# Interface substitutions in a minibinder against a YdhG-like domain

The surface covered on the target, a YdhG-like domain-containing protein, ran from a helix bearing hydrophobic and acidic side chains to neighboring strands and loops rich in basic and aromatic residues. The binder was a helical miniprotein of 93 residues. All structures and binding effects described here were computed, and none was measured.

Target sequence: MNMKANPEIDNFIQDLLFVDEDKGEIAISLTKLVLEIAPSAKEDIKYGGLVFVSDKRLFCGIFIRKNHISVEFDRGAEMQDPDNFLEGSGKNRRHLKIFQQEDIKNKKVEYYIKQSFKL

Starting binder sequence: GLRESLAHLSPEAKKEIYLYYTIVSKDAKKRPSDDEIENAEEKLIEAIAKHLSEARKAGNKDAAAGLISLAISTQSSPEDRLEFVSRVLEKAQ

Each candidate was made from the running best, initially the starting design, and compared with it. Substitutions always refer to the binder.

## The target helix and the Arg65 loop

The first candidate, L6Q with E36L, greatly underperformed in silico and had no reliable bound arrangement. Binder Leu6 had only grazed target Phe18 and Val19, while Glu36, in the binder's third helix, had formed a salt bridge with target Arg65. Losing that charge pair or making position 6 polar could have contributed.

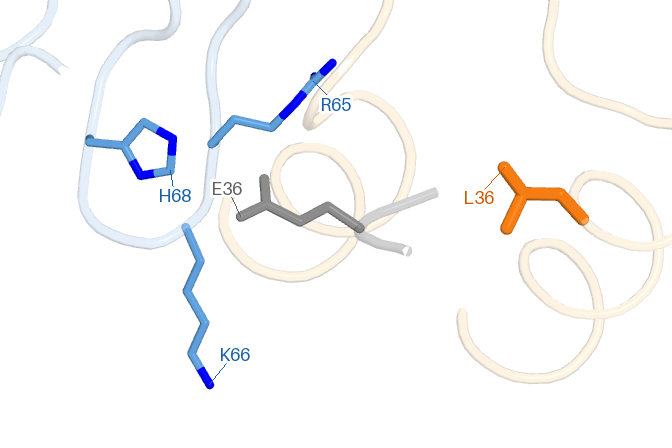
E36L overlaid on the earlier pose near target Arg65, Lys66 and His68, with the old side chain gray, the new one orange and target residues blue. Each close-up shows one of several predicted models, with close polar atoms joined by dashes; the description keeps to bonds found in a majority of the models.

With Y18E and L19E, computed binding went down sharply. In the binder's second helix, Tyr18 had rested against target Asp15, Leu16 and Val19, and Leu19 against target Arg65 and Lys66. The candidate could not be placed with confidence, plausibly because carboxylates replaced nonpolar surface, one of them beside the acidic Asp15.

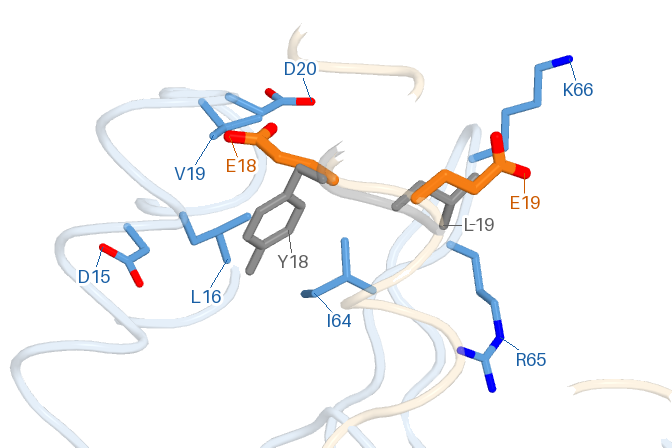
Y18E and L19E overlaid on the earlier pose, with target Asp15, Leu16, Val19, Arg65 and Lys66.

R3P and K15A were predicted to diminish binding severely. Arg3, in the binder's first helix, had made a hydrogen bond to target Asn11 and a salt bridge to Asp15, and binder Lys15 had met target Val19 and Asp20. No dependable complex emerged. Proline cannot supply arginine's polar contacts and may also have disturbed the helix.

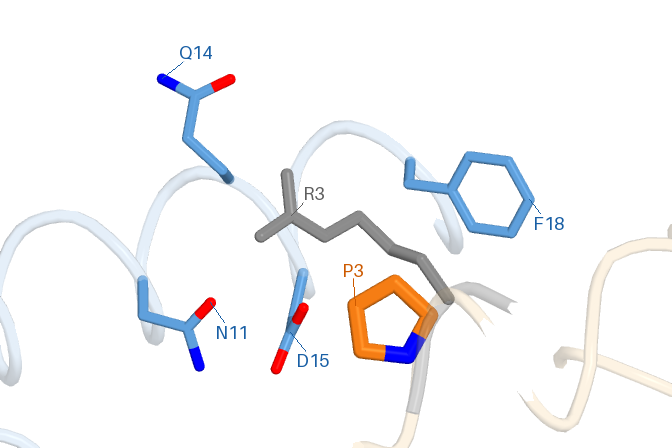
R3P overlaid on the earlier pose beside target Asn11, Gln14, Asp15 and Phe18.

The combination of R3N, L19Y and R31K was expected to hurt greatly. Besides altering binder Arg3 and Leu19, it replaced the loop residue Arg31, which had lain against target Tyr47 and Phe63 and paired with Glu72. Lysine keeps the charge but lacks the flat guanidinium group, although the unresolved binding mode left the cause open.

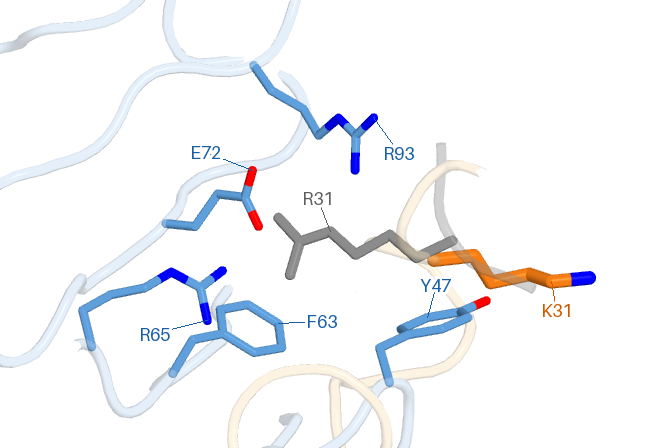
R31K overlaid on the earlier pose among target Tyr47, Phe63, Arg65, Glu72 and Arg93.

## Target Phe12 and the surrounding loops

Y18F, T22P and I37Y together sent computed binding up substantially. Binder Phe18 kept the tyrosine's partners and added target Phe12. Pro22 settled against target Phe12 and Gly48, where threonine had only brushed Gly48. In the third helix, Tyr37 made a hydrogen bond to the backbone of target Tyr47 and met Arg65, whereas isoleucine had lacked a stable partner. Binder Lys14 also gained target Val19.

Better nonpolar coverage of Phe12 and the new hydrogen bond were both plausible causes. All three substitutions were carried forward in the new running best.

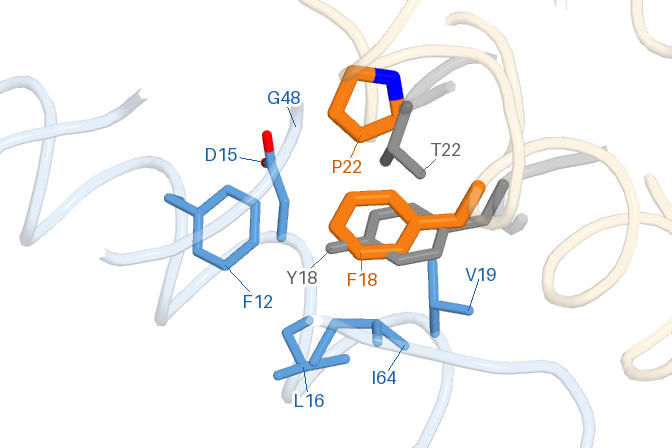
Y18F and T22P with target Phe12, Asp15, Leu16, Val19 and Gly48.

A candidate carrying F18I and P22H underperformed by a wide margin in silico. Binder Ile18 lost target Phe12 and Leu16 and touched target Phe18 instead, while His22 kept target Phe12 but exchanged Gly48 for a hydrogen bond to Asp15. The binder shifted, and its Arg3 lost the hydrogen bond to target Asn11. The new polar contact apparently did not compensate for the altered fit.

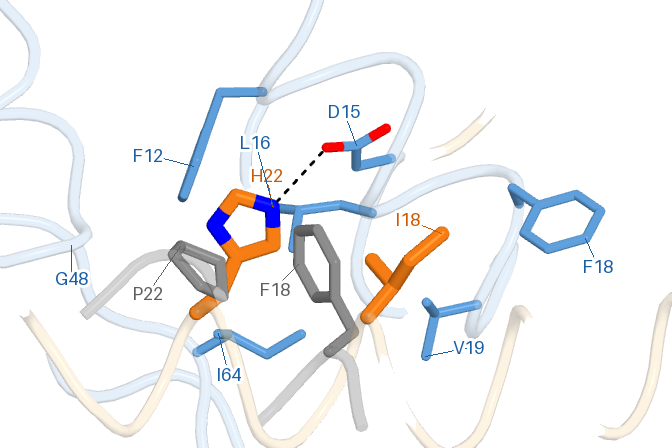
F18I and P22H with target Phe12, Asp15, Leu16, Phe18 and Gly48.

For L2H, L19I and R31S, the prediction was greatly diminished binding. Binder Leu2 had leaned on target Asp15, and Leu19 on target Arg65 and Lys66. Serine was probably too short to reach target Tyr47 and Glu72 as Arg31 had, but no trustworthy pose was available to confirm this.

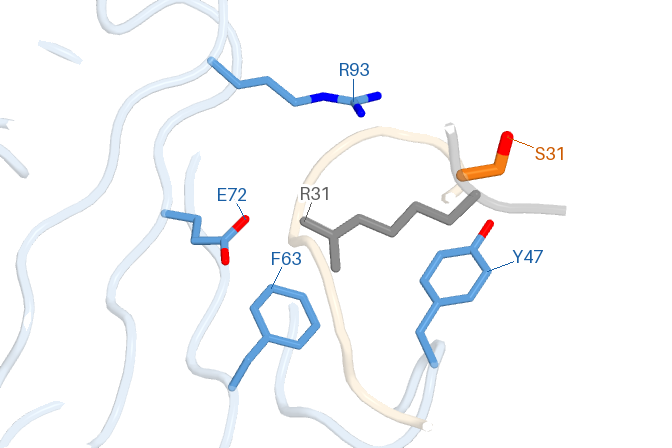
R31S with target Tyr47, Phe63, Glu72 and Arg93.

Combining L19I, I23M and D27S brought computed binding down. Binder Ile19 held target Lys66 but lost Arg65, Met23 firmed up a marginal contact with target Gly48, and position 27 stayed peripheral. Isoleucine branches closer to the backbone than leucine and may have fitted less well against the long basic side chains.

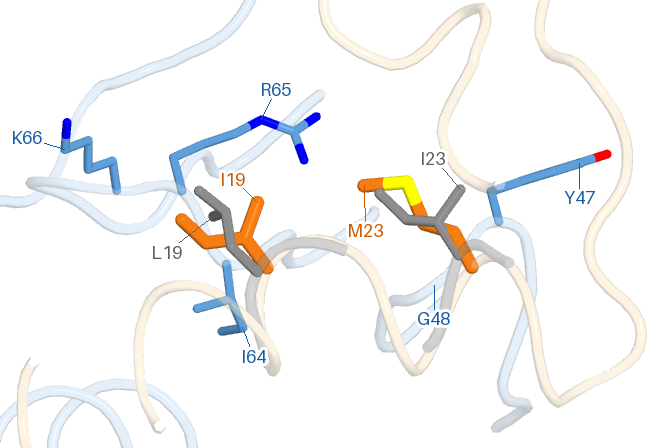
L19I and I23M with target Tyr47, Gly48, Arg65 and Lys66.

## The flanks at target Val19 and Tyr47

K14L, K15I and P22N were expected to hurt binding severely. The binder lysines had spanned target Phe18, Val19 and Asp20, and Pro22 had covered target Phe12 and Gly48. The candidate found no convincing placement. Removing positive charge near Asp20 and putting a polar amide beside Phe12 were both possible liabilities.

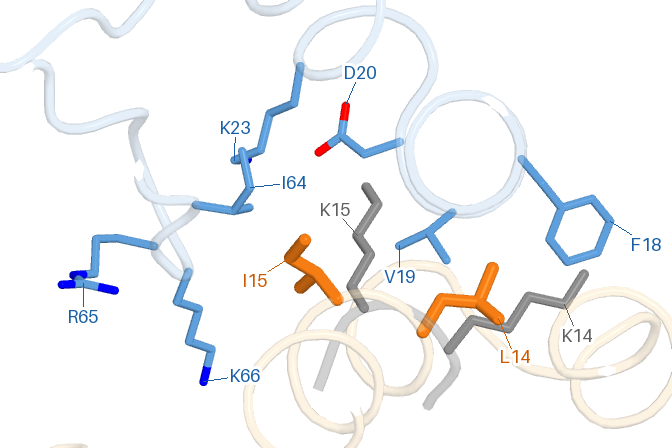
K14L and K15I with target Phe18, Val19, Asp20 and Lys23.

K14R and K29E were predicted to boost binding. Binder Arg14 lay against target Phe18 and Val19, as lysine had. In the binder loop, Lys29 had made no lasting contact, whereas Glu29 formed a salt bridge with target Lys46 and rested on Tyr47. The charge reversal offered the more visible explanation, though it was not tested alone. Both substitutions entered the running best.

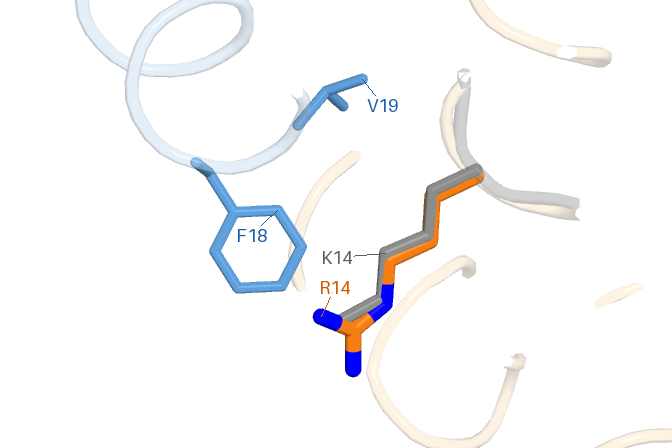
K14R beside target Phe18 and Val19.

With S33D and E36Y, the next candidate outperformed the running best in silico. Binder Glu36 had by then no persistent contact, and Tyr36 lay against target Arg65, a pairing that suits an aromatic ring and a cation. Binder Tyr37 left Arg65 for target Tyr47 and regained the backbone hydrogen bond, which had lapsed in the preceding model. Position 33 had no stable partner before or after, although an indirect effect remained possible. Both substitutions were kept.

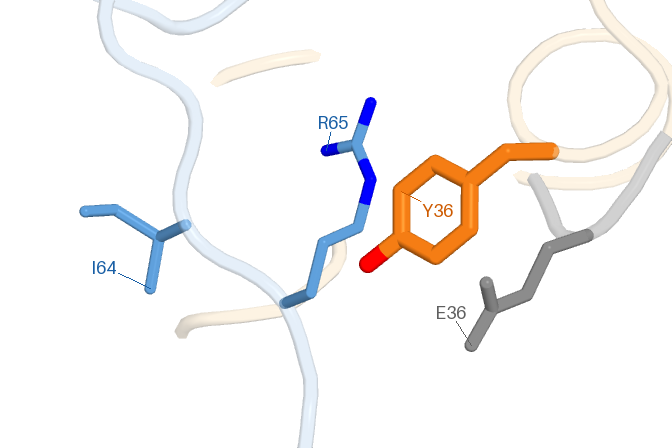
E36Y beside target Ile64 and Arg65.

After D34M and Y37D, computed binding went down. Binder Met34 reached target Tyr47 and Phe63, where aspartate had only skimmed Arg93. However, Asp37 lost the tyrosine's hold on target Tyr47, and the salt bridge from binder Glu29 to target Lys46 disappeared. These losses seemed to outweigh the added nonpolar contact.

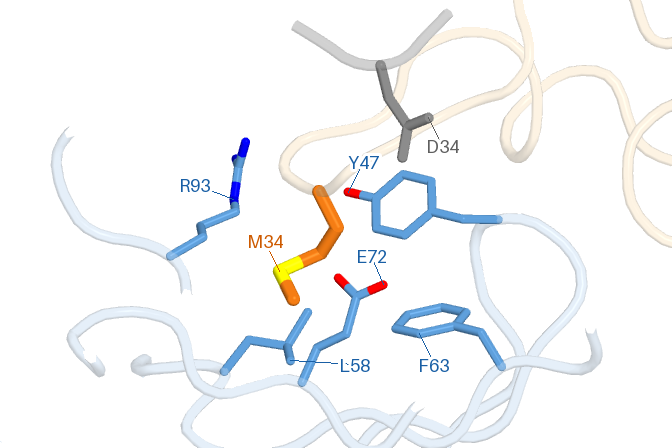
D34M with the old binder overlaid on the new pose, near target Tyr47, Phe63 and Arg93.

## The binder's second helix and adjoining loop

P22V, E29D and D34G were predicted to diminish binding markedly. Binder Val22 retained target Phe12 and Gly48, but binder Phe18 lost Phe12. Asp29, one methylene shorter than glutamate, no longer held target Lys46 or Tyr47, suggesting that reach mattered as well as charge. Gly34 had no regular partner and may have loosened the loop. A new contact between binder Lys26 and target Ile45 did not offset these changes.

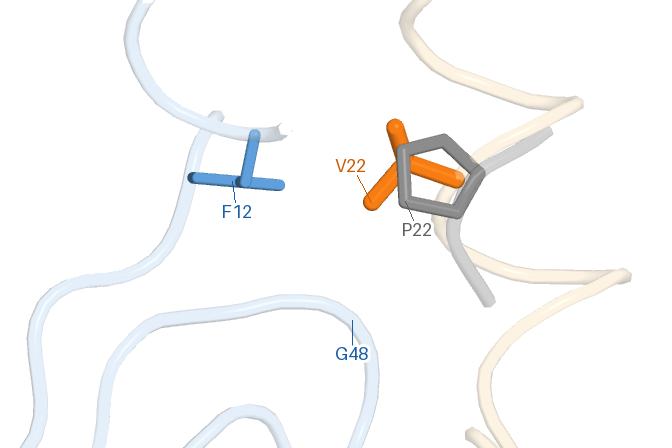
P22V beside target Phe12 and Gly48.

The candidate with P22L, E29K and D33N underperformed in silico. Binder Leu22 added target Ile64 to proline's partners, yet binder Phe18 again lost target Phe12. Lys29 gave up the contacts with target Lys46 and Tyr47, and Asn33 only grazed target Arg93. The lost salt bridge and the disturbed fit around Phe12 could each have contributed.

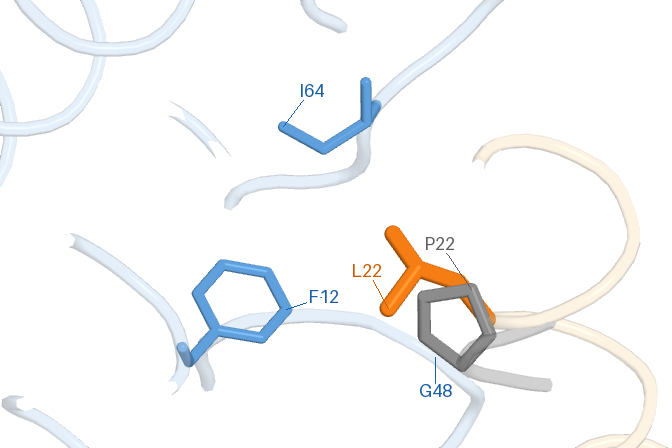
P22L beside target Phe12, Gly48 and Ile64.

F18W with L19E drove computed binding down steeply. Binder Trp18 kept phenylalanine's partners and added target Ile64, but binder Pro22 lost target Phe12 and binder Lys15 lost target Val19. Glu19 touched target Lys66, lost Arg65 and formed a salt bridge with neither. The larger ring may have displaced its neighbors, and opposite charge at position 19 appeared to be no replacement for leucine's fit.

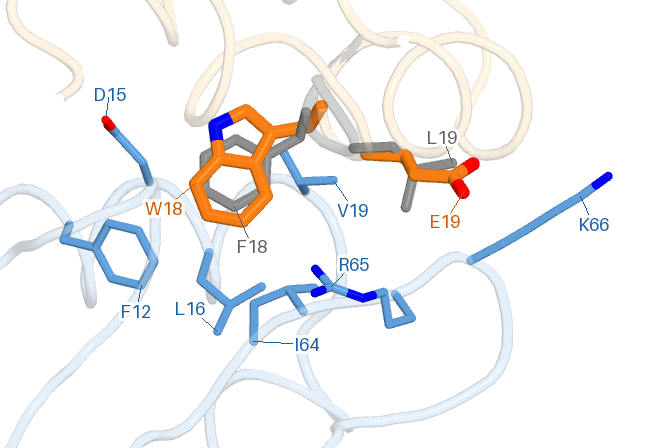
F18W and L19E with target Phe12, Val19, Ile64, Arg65 and Lys66.

Together, L19M, E29V and Y36L were expected to hurt. Binder Met19 retained target Arg65 and Lys66, Leu36 still met target Arg65, and Arg31 gained target Phe63. Val29, however, could not pair with target Lys46 and scarcely reached Tyr47. This was the clearest loss, although removing the ring at position 36 may also have mattered.

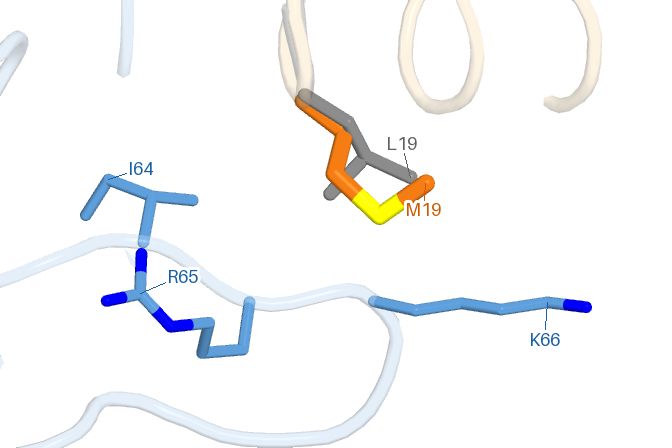
L19M beside target Ile64, Arg65 and Lys66.

F18Y, D27G and Y36E gave a candidate that underperformed the running best in silico. Binder Tyr18 and Pro22 both lacked contact with target Phe12, suggesting that the added hydroxyl suited this nonpolar patch poorly. Binder Glu36 touched target Arg65 without a salt bridge, position 27 remained without a stable partner, and Arg31 gained target Phe63.

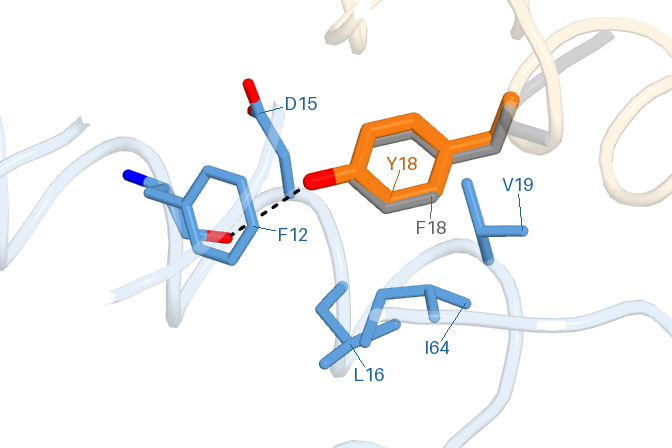
F18Y with target Phe12, Asp15, Leu16, Val19 and Ile64.

## The complete interface

The best design overall carried K14R, Y18F, T22P, K29E, S33D, E36Y and I37Y. It far outperformed the starting design in silico, and its interface was predicted with confidence.

Final binder sequence: GLRESLAHLSPEARKEIFLYYPIVSKDAEKRPDDDYYENAEEKLIEAIAKHLSEARKAGNKDAAAGLISLAISTQSSPEDRLEFVSRVLEKAQ

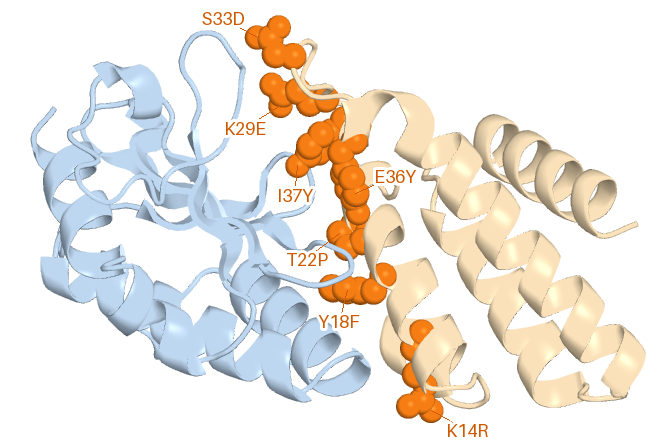
The final complex, with the target pale blue, the binder pale orange and side chains that differ from the start as orange spheres.

## Side-chain preferences across the site

The predictions favored closely fitted nonpolar side chains around target Phe12, with phenylalanine at binder position 18 and proline at 22 both touching it. Beside them, leucine at 19 suited target Arg65 and Lys66. Along the target helix, the favored design kept binder Arg3 for target Asn11 and Asp15, and long basic side chains at 14 and 15 over target Phe18, Val19 and Asp20.

Across the target loops and strands, the predictions favored binder Glu29 reaching target Lys46, Arg31 pairing with target Glu72, Tyr36 against target Arg65, and Tyr37 bonded to the backbone of target Tyr47. Because substitutions always came in groups, each preference remained an inference.

The changes to avoid, on the same computed evidence, were acidic residues at binder positions 18, 19 or 37, replacement of Arg3 or Arg31, and a shorter or positively charged side chain at 29. Replacements at 18 or 22 that broke their shared contact with target Phe12 were also disfavored, even when they added contacts elsewhere.